The target was an ASCH domain-containing protein from Actinomycetes.

Target sequence: MSASPTVEEFWAEVRTALPGLPEAVPEAWAFGATPDHADGLLALVLEGTKTATASSLWDLEHTGDPVPGVGELSIILDGRGVPRALLETTAVEVVAFDEVSESHAFAEGEGDRSLAQWREVHEHYWRAYSASPRGFESRMPIVCERLKLRYAEGRAASTARP

Starting nanobody, numbered sequentially along the chain: DVQLVESGGGLVQPGGSLRLSCAASGRTDSLIAMGWFRQAPGKEREFIGAIYLESGTTYYALSEYGRFTISRDNSKNTLYLQMNSLRPEDTAVYYCAASLRVGRRVRYAFEYWGQGTLVTVSS

Folding the sequences together gives this model.
């Protein structure tokens, strides 16, 4: 028997805490591709280190999904599928993989936060997990999003970070 | 290897209800999530919703919110789809699917699929 909230229960809790949010339940998803990846990347968001994310535009085209828009809300799940956070997309830019900026890599918060490491990690990621059969190419278009943490389980502690 | 077998499809009147089942067998200990999809004639396969097996957390495609409920019985590795207030446009082949991973676009991350069960909603 699960003690964790459903996405719908989580959304109701969030809407009680944050007035003005829409009734419609935002899409729920987890970062990364494995449970350990999801937990690690979520932890970076909760501590304020991760404030950006990247998606392959080729993957979006392959699945028929739109590019995320500014103001779009996302419910973030941990590696076990438990809803933990609400994020808002605050900026969107599409650039080639080899043109992704040092600022974006730093904002993604992974490893030493360098562009070199960002490129190595994300090349491996898209080679292993891309939905598109095109996989990885240095010219691939990357959807870069900036993210704002709006709510987290235990939110007062998380949202107090500078 | 994982095998998924759906059952419970059939003919139902508009406004009626139907409960689909999906039995998972084989190496199920590595599964992270299970879900339901459907495909109407001439249309693309459509995601309905999923459940994360460890937490029991469910989420649904917005278009199906409120009429369909996903649940599971982990001791038997069985996934359920309860469908209420059925309409003729719900006529489709319904597929059970399972995933070894998570992700932002989880609906394309499912690796294991059943053969489908037909649901016909007709007056």
């Amino acid at each position: 028997m699960s003690a964790s909230p459903t996405v719908e229960e989580f959304w109701a809790e969030v809407r009680t805490a944050l007035p003005g949010l829409p009734e419609a339940v935002p899409e729920a998803w987890a970062f990364g591709a494995t449970p350990d990846h999801a937990d690690g990347l979520l932890a970076l968001v909760l501590e304020g280190t991760k404030t950006a994310t990247a998606s392959s535009l080729w993957d979006l085209e392959h699945t028929g999904d739109p590019v995320p828009g500014v103001g779009e809300l996302s419910i973030i799940l941990d590696g076990r599928g438990v809803p933990r956070a609400l994020l808002e997309t605050t900026a969107v830019e599409v650039v080639a993989f080899d043109e992704v900026s040092e600022s974006h890599a730093f904002a993604e918060g992974e490893g030493d936060r360098s562009l070199a490491q960002w490129r190595e990690v994300h090349e491996h990621y898209w080679r292993a997990y891309s939905a598109s059969p095109r996989g990885f190419e240095s010219r691939m278009p990357i959807v870069c999003e900036r993210l704002k943490l709006r709510y987290a389980e235990g939110r007062a502690a998380s949202t107090a970070r500078p | 290897d994982v095998q998924l077998v759906e059952s419970g499809g059939g003919l139902v009147q508009p406004g009626g209800s139907l409960r689909l089942s999906c039995a998972a067998s084989g190496r199920t200990d590595s599964l992270i999530a299970m879900g339901w999809f459907r495909q109407a004639p001439g249309k693309e396969r459509e995601f309905i919703g999923a459940i994360y097996l460890e937490s029991g957390t469910t989420y649904y495609a917005l278009s199906e919110y409120g009429r369909f409920t996903i649940s599971r019985d982990n001791s038997k590795n069985t996934l359920y789809l309860q469908m209420n207030s059925l309409r003729p446009e719900d006529t489709a082949v319904y597929y059970c699917a399972a995933s070894l991973r998570v992700g932002r676009r989880v609906r394309y991350a499912f690796e294991y699929w059943g053969q489908g069960t037909l649901v016909t909603v007709s007056s």

All structures and binding outcomes here were predicted by computation, not measured.

## Variant 1: Val102 and Arg107

The mutations p.Val102Glu/p.Arg107Tyr replaced a valine lying against target Ala30, Ala33 and Thr34, and an arginine salt-bridged to target Glu27 and Asp65. Carrying both, the binder was predicted to be greatly impaired relative to its parent, the best design so far, and they were dropped. No reliable pose emerged, so burial of the new charge was only a possible cause.

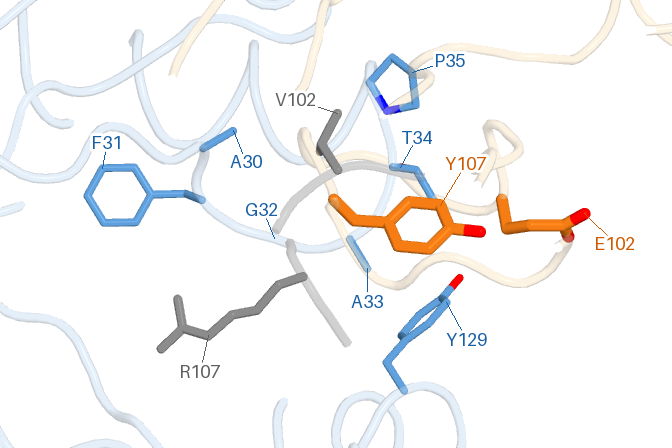
p.Val102Glu/p.Arg107Tyr overlaid on the parent's pose near target Ala30, Ala33 and Thr34, with old side chains gray, new ones orange and target residues blue. Only one of the repeated predictions is pictured each time, with dashes for its possible hydrogen bonds; a bond that most other predictions lack is treated as absent in the text.

## Variant 2: Arg107 and Tyr108

In p.Arg107Ala/p.Tyr108Arg, the same arginine changed along with a tyrosine touching target Thr63. The predicted outcome was a binder on par with the parent, which was retained. Neither new residue held a steady contact, suggesting that the old contacts added little.

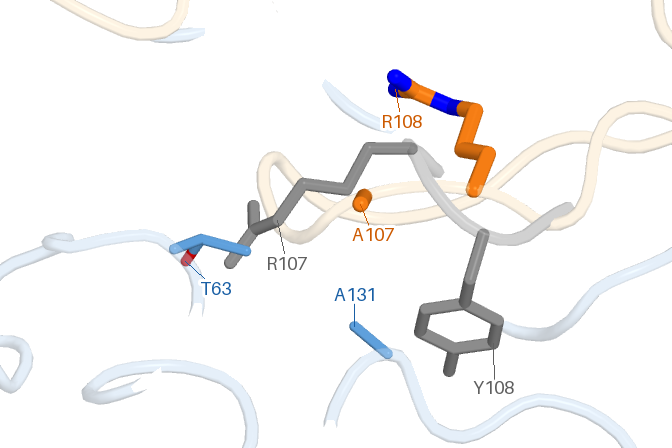
p.Arg107Ala/p.Tyr108Arg near target Thr63 and Ala131, with the parent overlaid on the new pose.

## Variant 3: Ile32, Tyr52 and Tyr108

Before p.Ile32Tyr/p.Tyr52Phe/p.Tyr108Ser, binder Ile32 touched target Pro35, Tyr52 met target Leu77, Arg80 and Gly81, and Tyr108 met target Thr63. Taken together, the mutations appeared to favor predicted binding strongly and were kept.

Binder Tyr32 added target Arg80, Phe52 kept target Leu77 and Gly81, and Ser108 hydrogen-bonded to target Asp65, which lost its salt bridge to binder Arg105. The ring's reach and the serine's new bond may have helped, but no mutation was isolated.

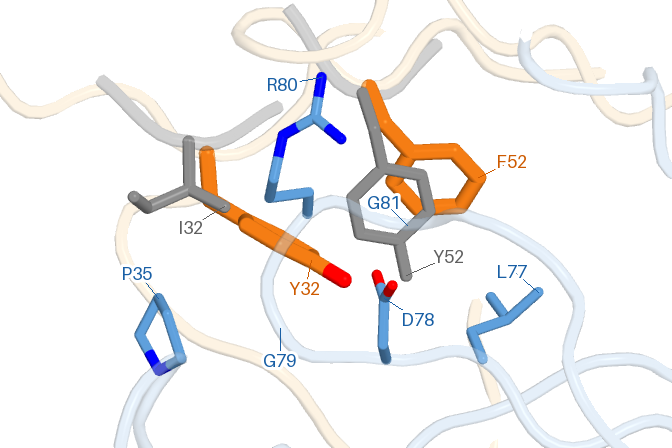
p.Ile32Tyr/p.Tyr52Phe beside target Pro35, Leu77, Arg80 and Gly81.

## Variant 4: Glu54 and Thr57

The pair p.Glu54Ser/p.Thr57Ser shortened residues resting against target Arg80 and Gly81, respectively. With both serines, the binder was predicted to improve on the parent and replaced it. Binder Ser54 hydrogen-bonded to target Arg80, and Ser57 to the backbone of target Pro5. Small polar side chains probably let CDR2 settle within bonding distance.

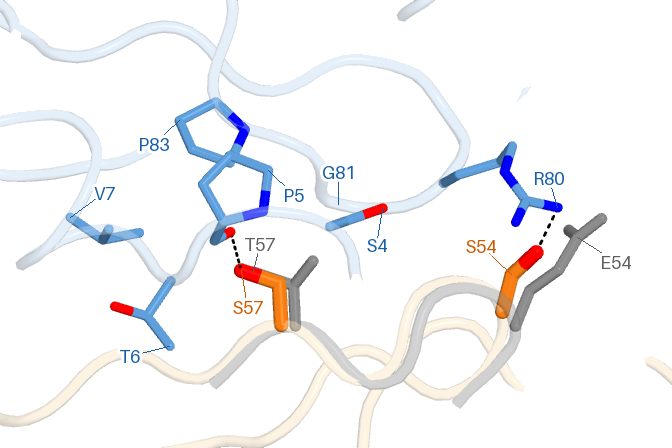
p.Glu54Ser/p.Thr57Ser near target Pro5, Arg80 and Gly81.

## Variant 5: Arg105

The mutation p.Arg105Tyr replaced an arginine that touched target Asp65 and formed salt bridges with target Glu27 and Glu72. The prediction was a tighter binder, which became the parent. The tyrosine lay against target Glu27, Leu60, Asp65 and Pro66, hydrogen-bonding to the proline's backbone. Despite its acidity, this patch seemed to prefer a ring that covered its nonpolar parts.

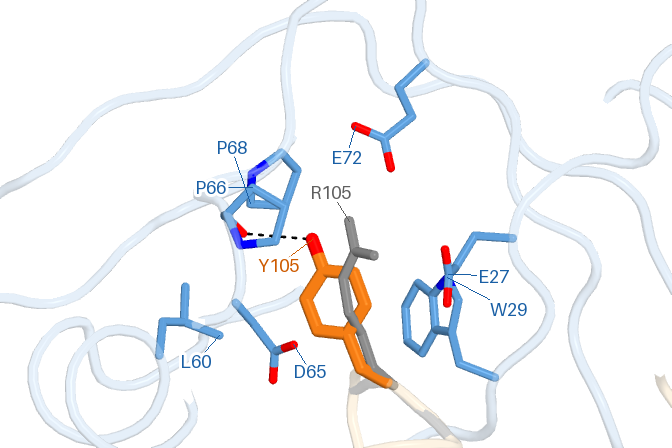
p.Arg105Tyr among target Glu27, Leu60, Asp65 and Pro66.

## Variant 6: Ser54 and Arg104

In p.Ser54Arg/p.Arg104Lys, the serine bonded to target Arg80 changed alongside an arginine that touched target Trp29 and Pro68 and paired with target Glu145. Jointly, they appeared to disfavor predicted binding and were dropped. Binder Lys104 kept the salt bridge but lost target Pro68, while binder Arg54 lacked the serine's hydrogen bonds and brought like charges together. Either could have been responsible.

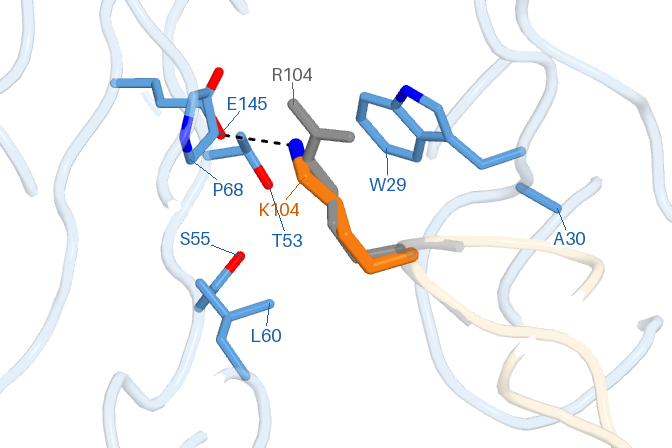
p.Arg104Lys near target Trp29, Pro68 and Glu145.

## Variant 7: Arg104

Next, p.Arg104Val put a short, nonpolar residue in place of the arginine reaching target Trp29, Pro68 and Glu145. Carrying it, the binder was severely impaired in predicted binding, and the parent stayed. Valine only grazed target Ala28, Trp29 and Ala30, apparently lacking both the length and the charge for this site.

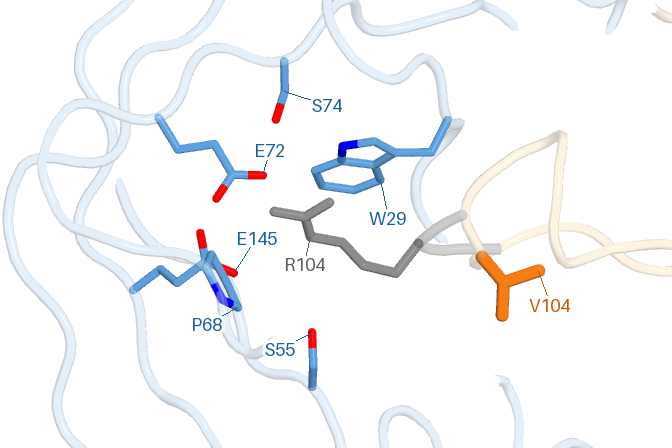
p.Arg104Val near target Trp29, Pro68 and Glu145.

## Variant 8: Arg104 again

With p.Arg104Tyr, a ring replaced the same partner of target Trp29, Pro68 and Glu145. The modelled binder was likely far looser than the parent and was set aside. The tyrosine lay elsewhere, touching target Asp59 and bonding to the backbone of target Tyr129 and Ala131. These contacts seemingly could not make up for the lost salt bridge and packing.

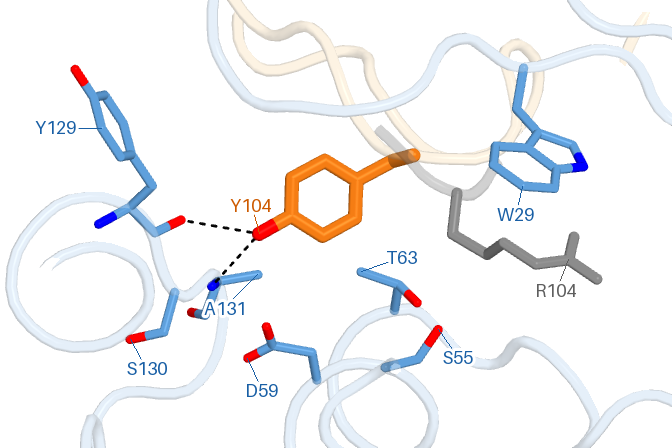
p.Arg104Tyr with target Trp29, Asp59, Tyr129 and Ala131.

## Variant 9: Ser54 and Tyr59

The pair p.Ser54Thr/p.Tyr59Val altered the serine bonded to target Arg80 and a tyrosine that touched target Val7 and bonded to the backbone of target Ala28. Together they appeared strongly unfavorable to predicted binding and were discarded. Contact with target Arg80 and Val7 survived, but both positions lost their hydrogen bonds, a plausible cause.

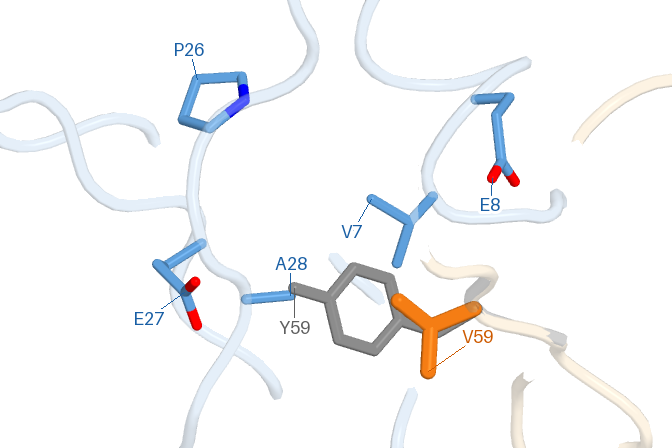
p.Tyr59Val near target Val7 and Ala28.

## Variant 10: Ser57

The mutation p.Ser57Asp added a charge where serine had bonded to the backbone of target Pro5. With it, the binder was predicted to be impaired, so the parent stood. Aspartate bonded to target Ser4 instead, and binder Thr58 lost its backbone bond to target Val7. The new partnership may have pulled the neighboring backbones out of alignment.

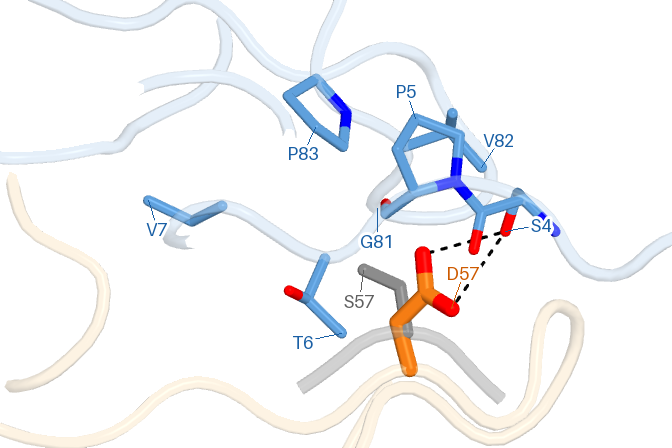
p.Ser57Asp beside target Ser4, Pro5 and Val7.

## Variant 11: Phe52 and Tyr105

The reversions p.Phe52Tyr/p.Tyr105Arg changed the ring on target Leu77 and Gly81 and the ring on target Glu27, Leu60, Asp65 and Pro66. The computed outcome was a much looser binder, which was not kept. Binder Tyr52 made the same contacts as phenylalanine, whereas Arg105 regained salt bridges but lost target Leu60 and Pro66. This agreed with variant 5, though a cost at position 52 remained possible.

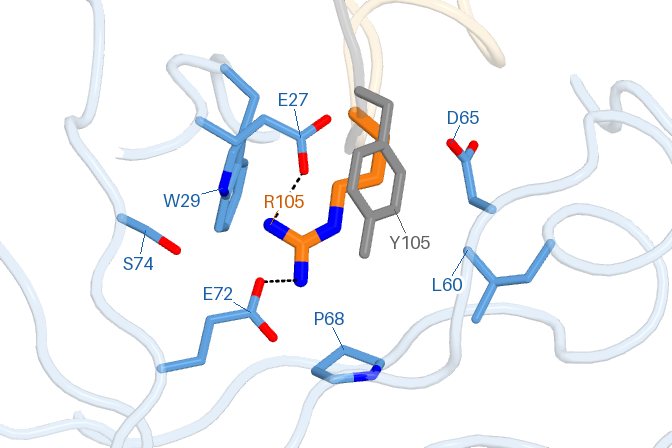
p.Tyr105Arg among target Glu27, Leu60, Asp65 and Glu72.

## Variant 12: Tyr32 and Val102

Before p.Tyr32His/p.Val102Gln, the tyrosine lay along target Gly79 to Gly81 and bonded to the backbone of target Asp78 and Gly81, while the valine met target Ala30, Ala33 and Thr34. As a pair, the mutations appeared to disfavor predicted binding heavily and were dropped. Histidine only brushed target Gly79, and glutamine lost target Thr34 and the backbone bond to target Ala33. One was perhaps too short, the other too long and polar.

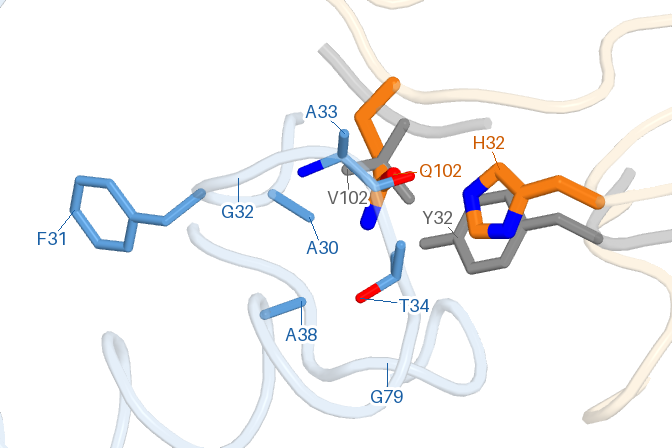
p.Tyr32His/p.Val102Gln near target Ala30, Ala33, Thr34 and Gly79.

## Variant 13: Arg101 and Arg104

In p.Arg101Trp/p.Arg104Ser, the first arginine had touched target Tyr129, and the second target Trp29, Pro68 and Glu145. Carrying both mutations, the binder was predicted to be greatly impaired, and the parent remained. Tryptophan spread over the target around Ala33 and Pro35, but serine made little contact, and binder Ser54 lost its bonds to target Arg80. Given variants 7 and 8, losing binder Arg104 may have been enough.

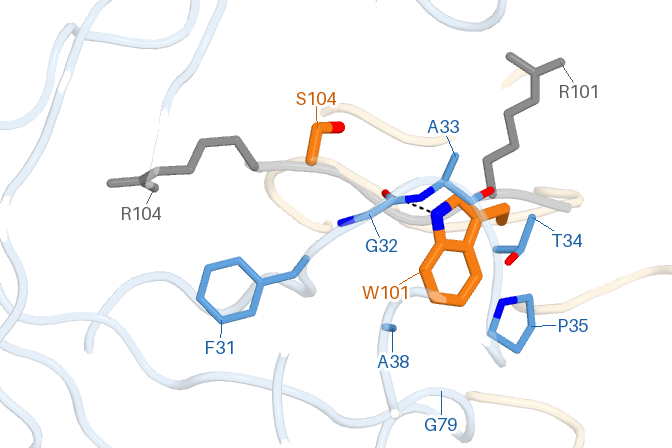
p.Arg101Trp/p.Arg104Ser with target Gly32, Ala33, Pro35 and Ala38.

## Variant 14: Ser54, Tyr59 and Gly103

The set p.Ser54Gly/p.Tyr59Phe/p.Gly103Pro changed the residues hydrogen-bonded to target Arg80 and Ala28, plus a glycine skimming target Trp29, Ala30 and Gly32. The prediction was a far looser binder, and it was discarded. Proline gained a backbone bond to target Ala30, but binder positions 54, 59 and 105 lost their hydrogen bonds, which probably outweighed it.

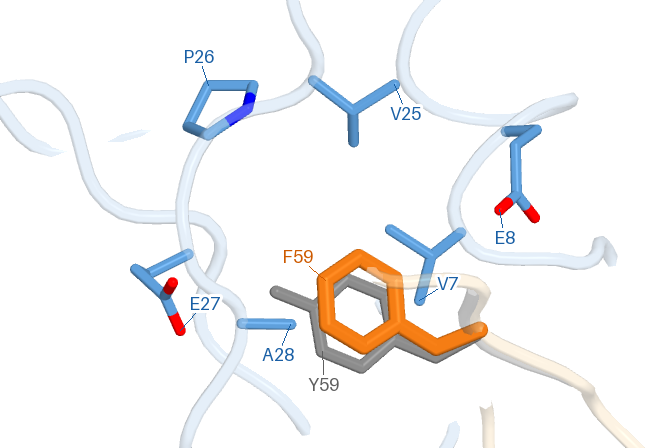
p.Tyr59Phe near target Val7 and Ala28.

## Variant 15: Ser57, Arg101 and Ser108

Before p.Ser57Phe/p.Arg101Glu/p.Ser108Gly, these residues contacted target Pro5, Tyr129, and Thr63 with Asp65, respectively. In combination, the mutations appeared highly unfavorable to predicted binding and were dropped. The binder could not be placed reliably, so no contacts explained the result.

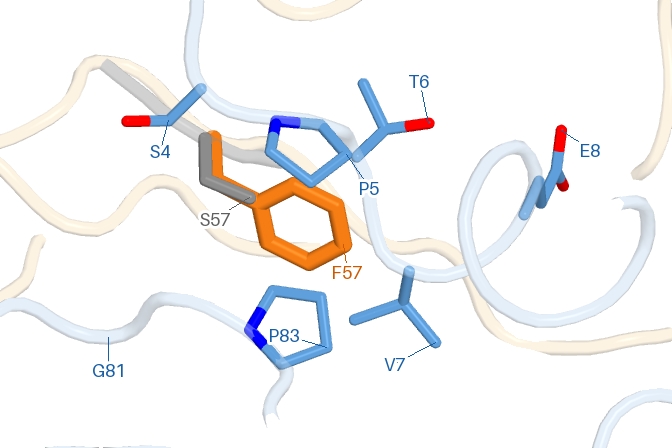
p.Ser57Phe overlaid on the parent's pose near target Ser4, Pro5 and Val7.

## Variant 16: Val102

The mutation p.Val102Ala trimmed the side chain against target Ala30, Ala33 and Thr34. With alanine, the binder was predicted to be impaired, and valine stayed. The backbone bond to target Ala33 survived, but contact with target Ala30 and Thr34 disappeared, and binder Tyr32 lost contacts too. Valine's branches probably helped seat the binder.

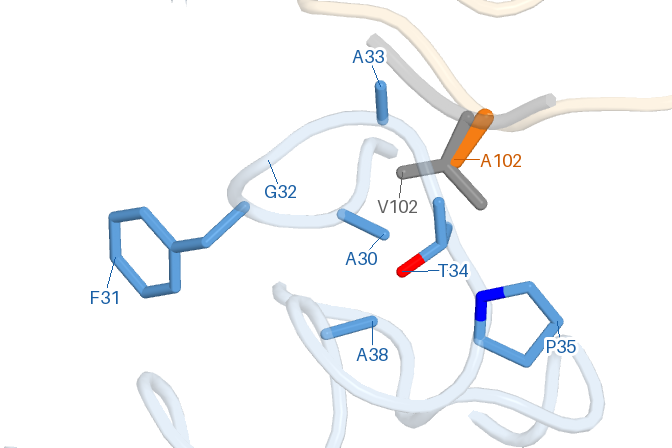
p.Val102Ala beside target Ala30, Ala33 and Thr34.

## Variant 17: Phe52

With p.Phe52Arg, a charged chain replaced the ring against target Leu77 and Gly81. The computed outcome was a binder likely far looser than the parent, which was retained. No trustworthy pose was found, leaving a mismatch between the charge and this nonpolar spot as conjecture.

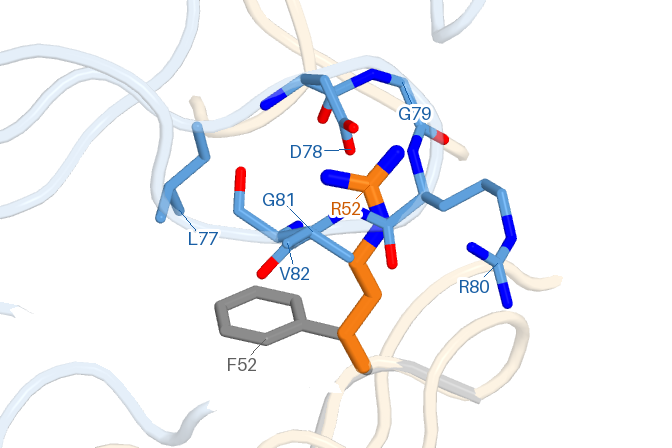
p.Phe52Arg overlaid on the parent's pose near target Leu77 and Gly81.

## What the predictions favored

The best design was variant 5, which carried p.Ile32Tyr/p.Tyr52Phe/p.Glu54Ser/p.Thr57Ser/p.Arg105Tyr/p.Tyr108Ser. Its interface was modelled with confidence, and it was predicted to bind far better than the starting nanobody.

Final sequence: DVQLVESGGGLVQPGGSLRLSCAASGRTDSLYAMGWFRQAPGKEREFIGAIFLSSGSTYYALSEYGRFTISRDNSKNTLYLQMNSLRPEDTAVYYCAASLRVGRYVRSAFEYWGQGTLVTVSS

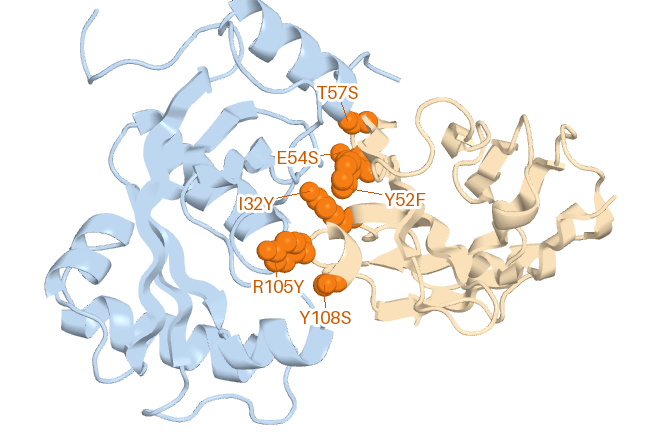
The whole final complex, with the target pale blue, the binder pale orange and the mutated side chains as orange spheres.

In the binder's CDR3, single mutations gave the clearest evidence. The predictions favored a long, positive Arg104 reaching target Trp29 and Glu145, a branched, nonpolar Val102 against target Ala30, Ala33 and Thr34, and an aromatic Tyr105 over target Leu60 and Pro66.

In CDR1 and CDR2, where the evidence came mostly from combined mutations, they favored rings at binder positions 32 and 52 along target Leu77 to Gly81. They also favored serines at 54 and 57, bonding to target Arg80 and Pro5, and a tyrosine at 59, bonding to target Ala28.

The predictions argued against removing the charge at binder position 104, adding one at 52 or 57, or shrinking 102. Less directly, they argued against polar residues at 102 and against giving up the hydrogen bonds at 32, 54 and 59. New contacts seemed to help only when they were worth more than those they displaced.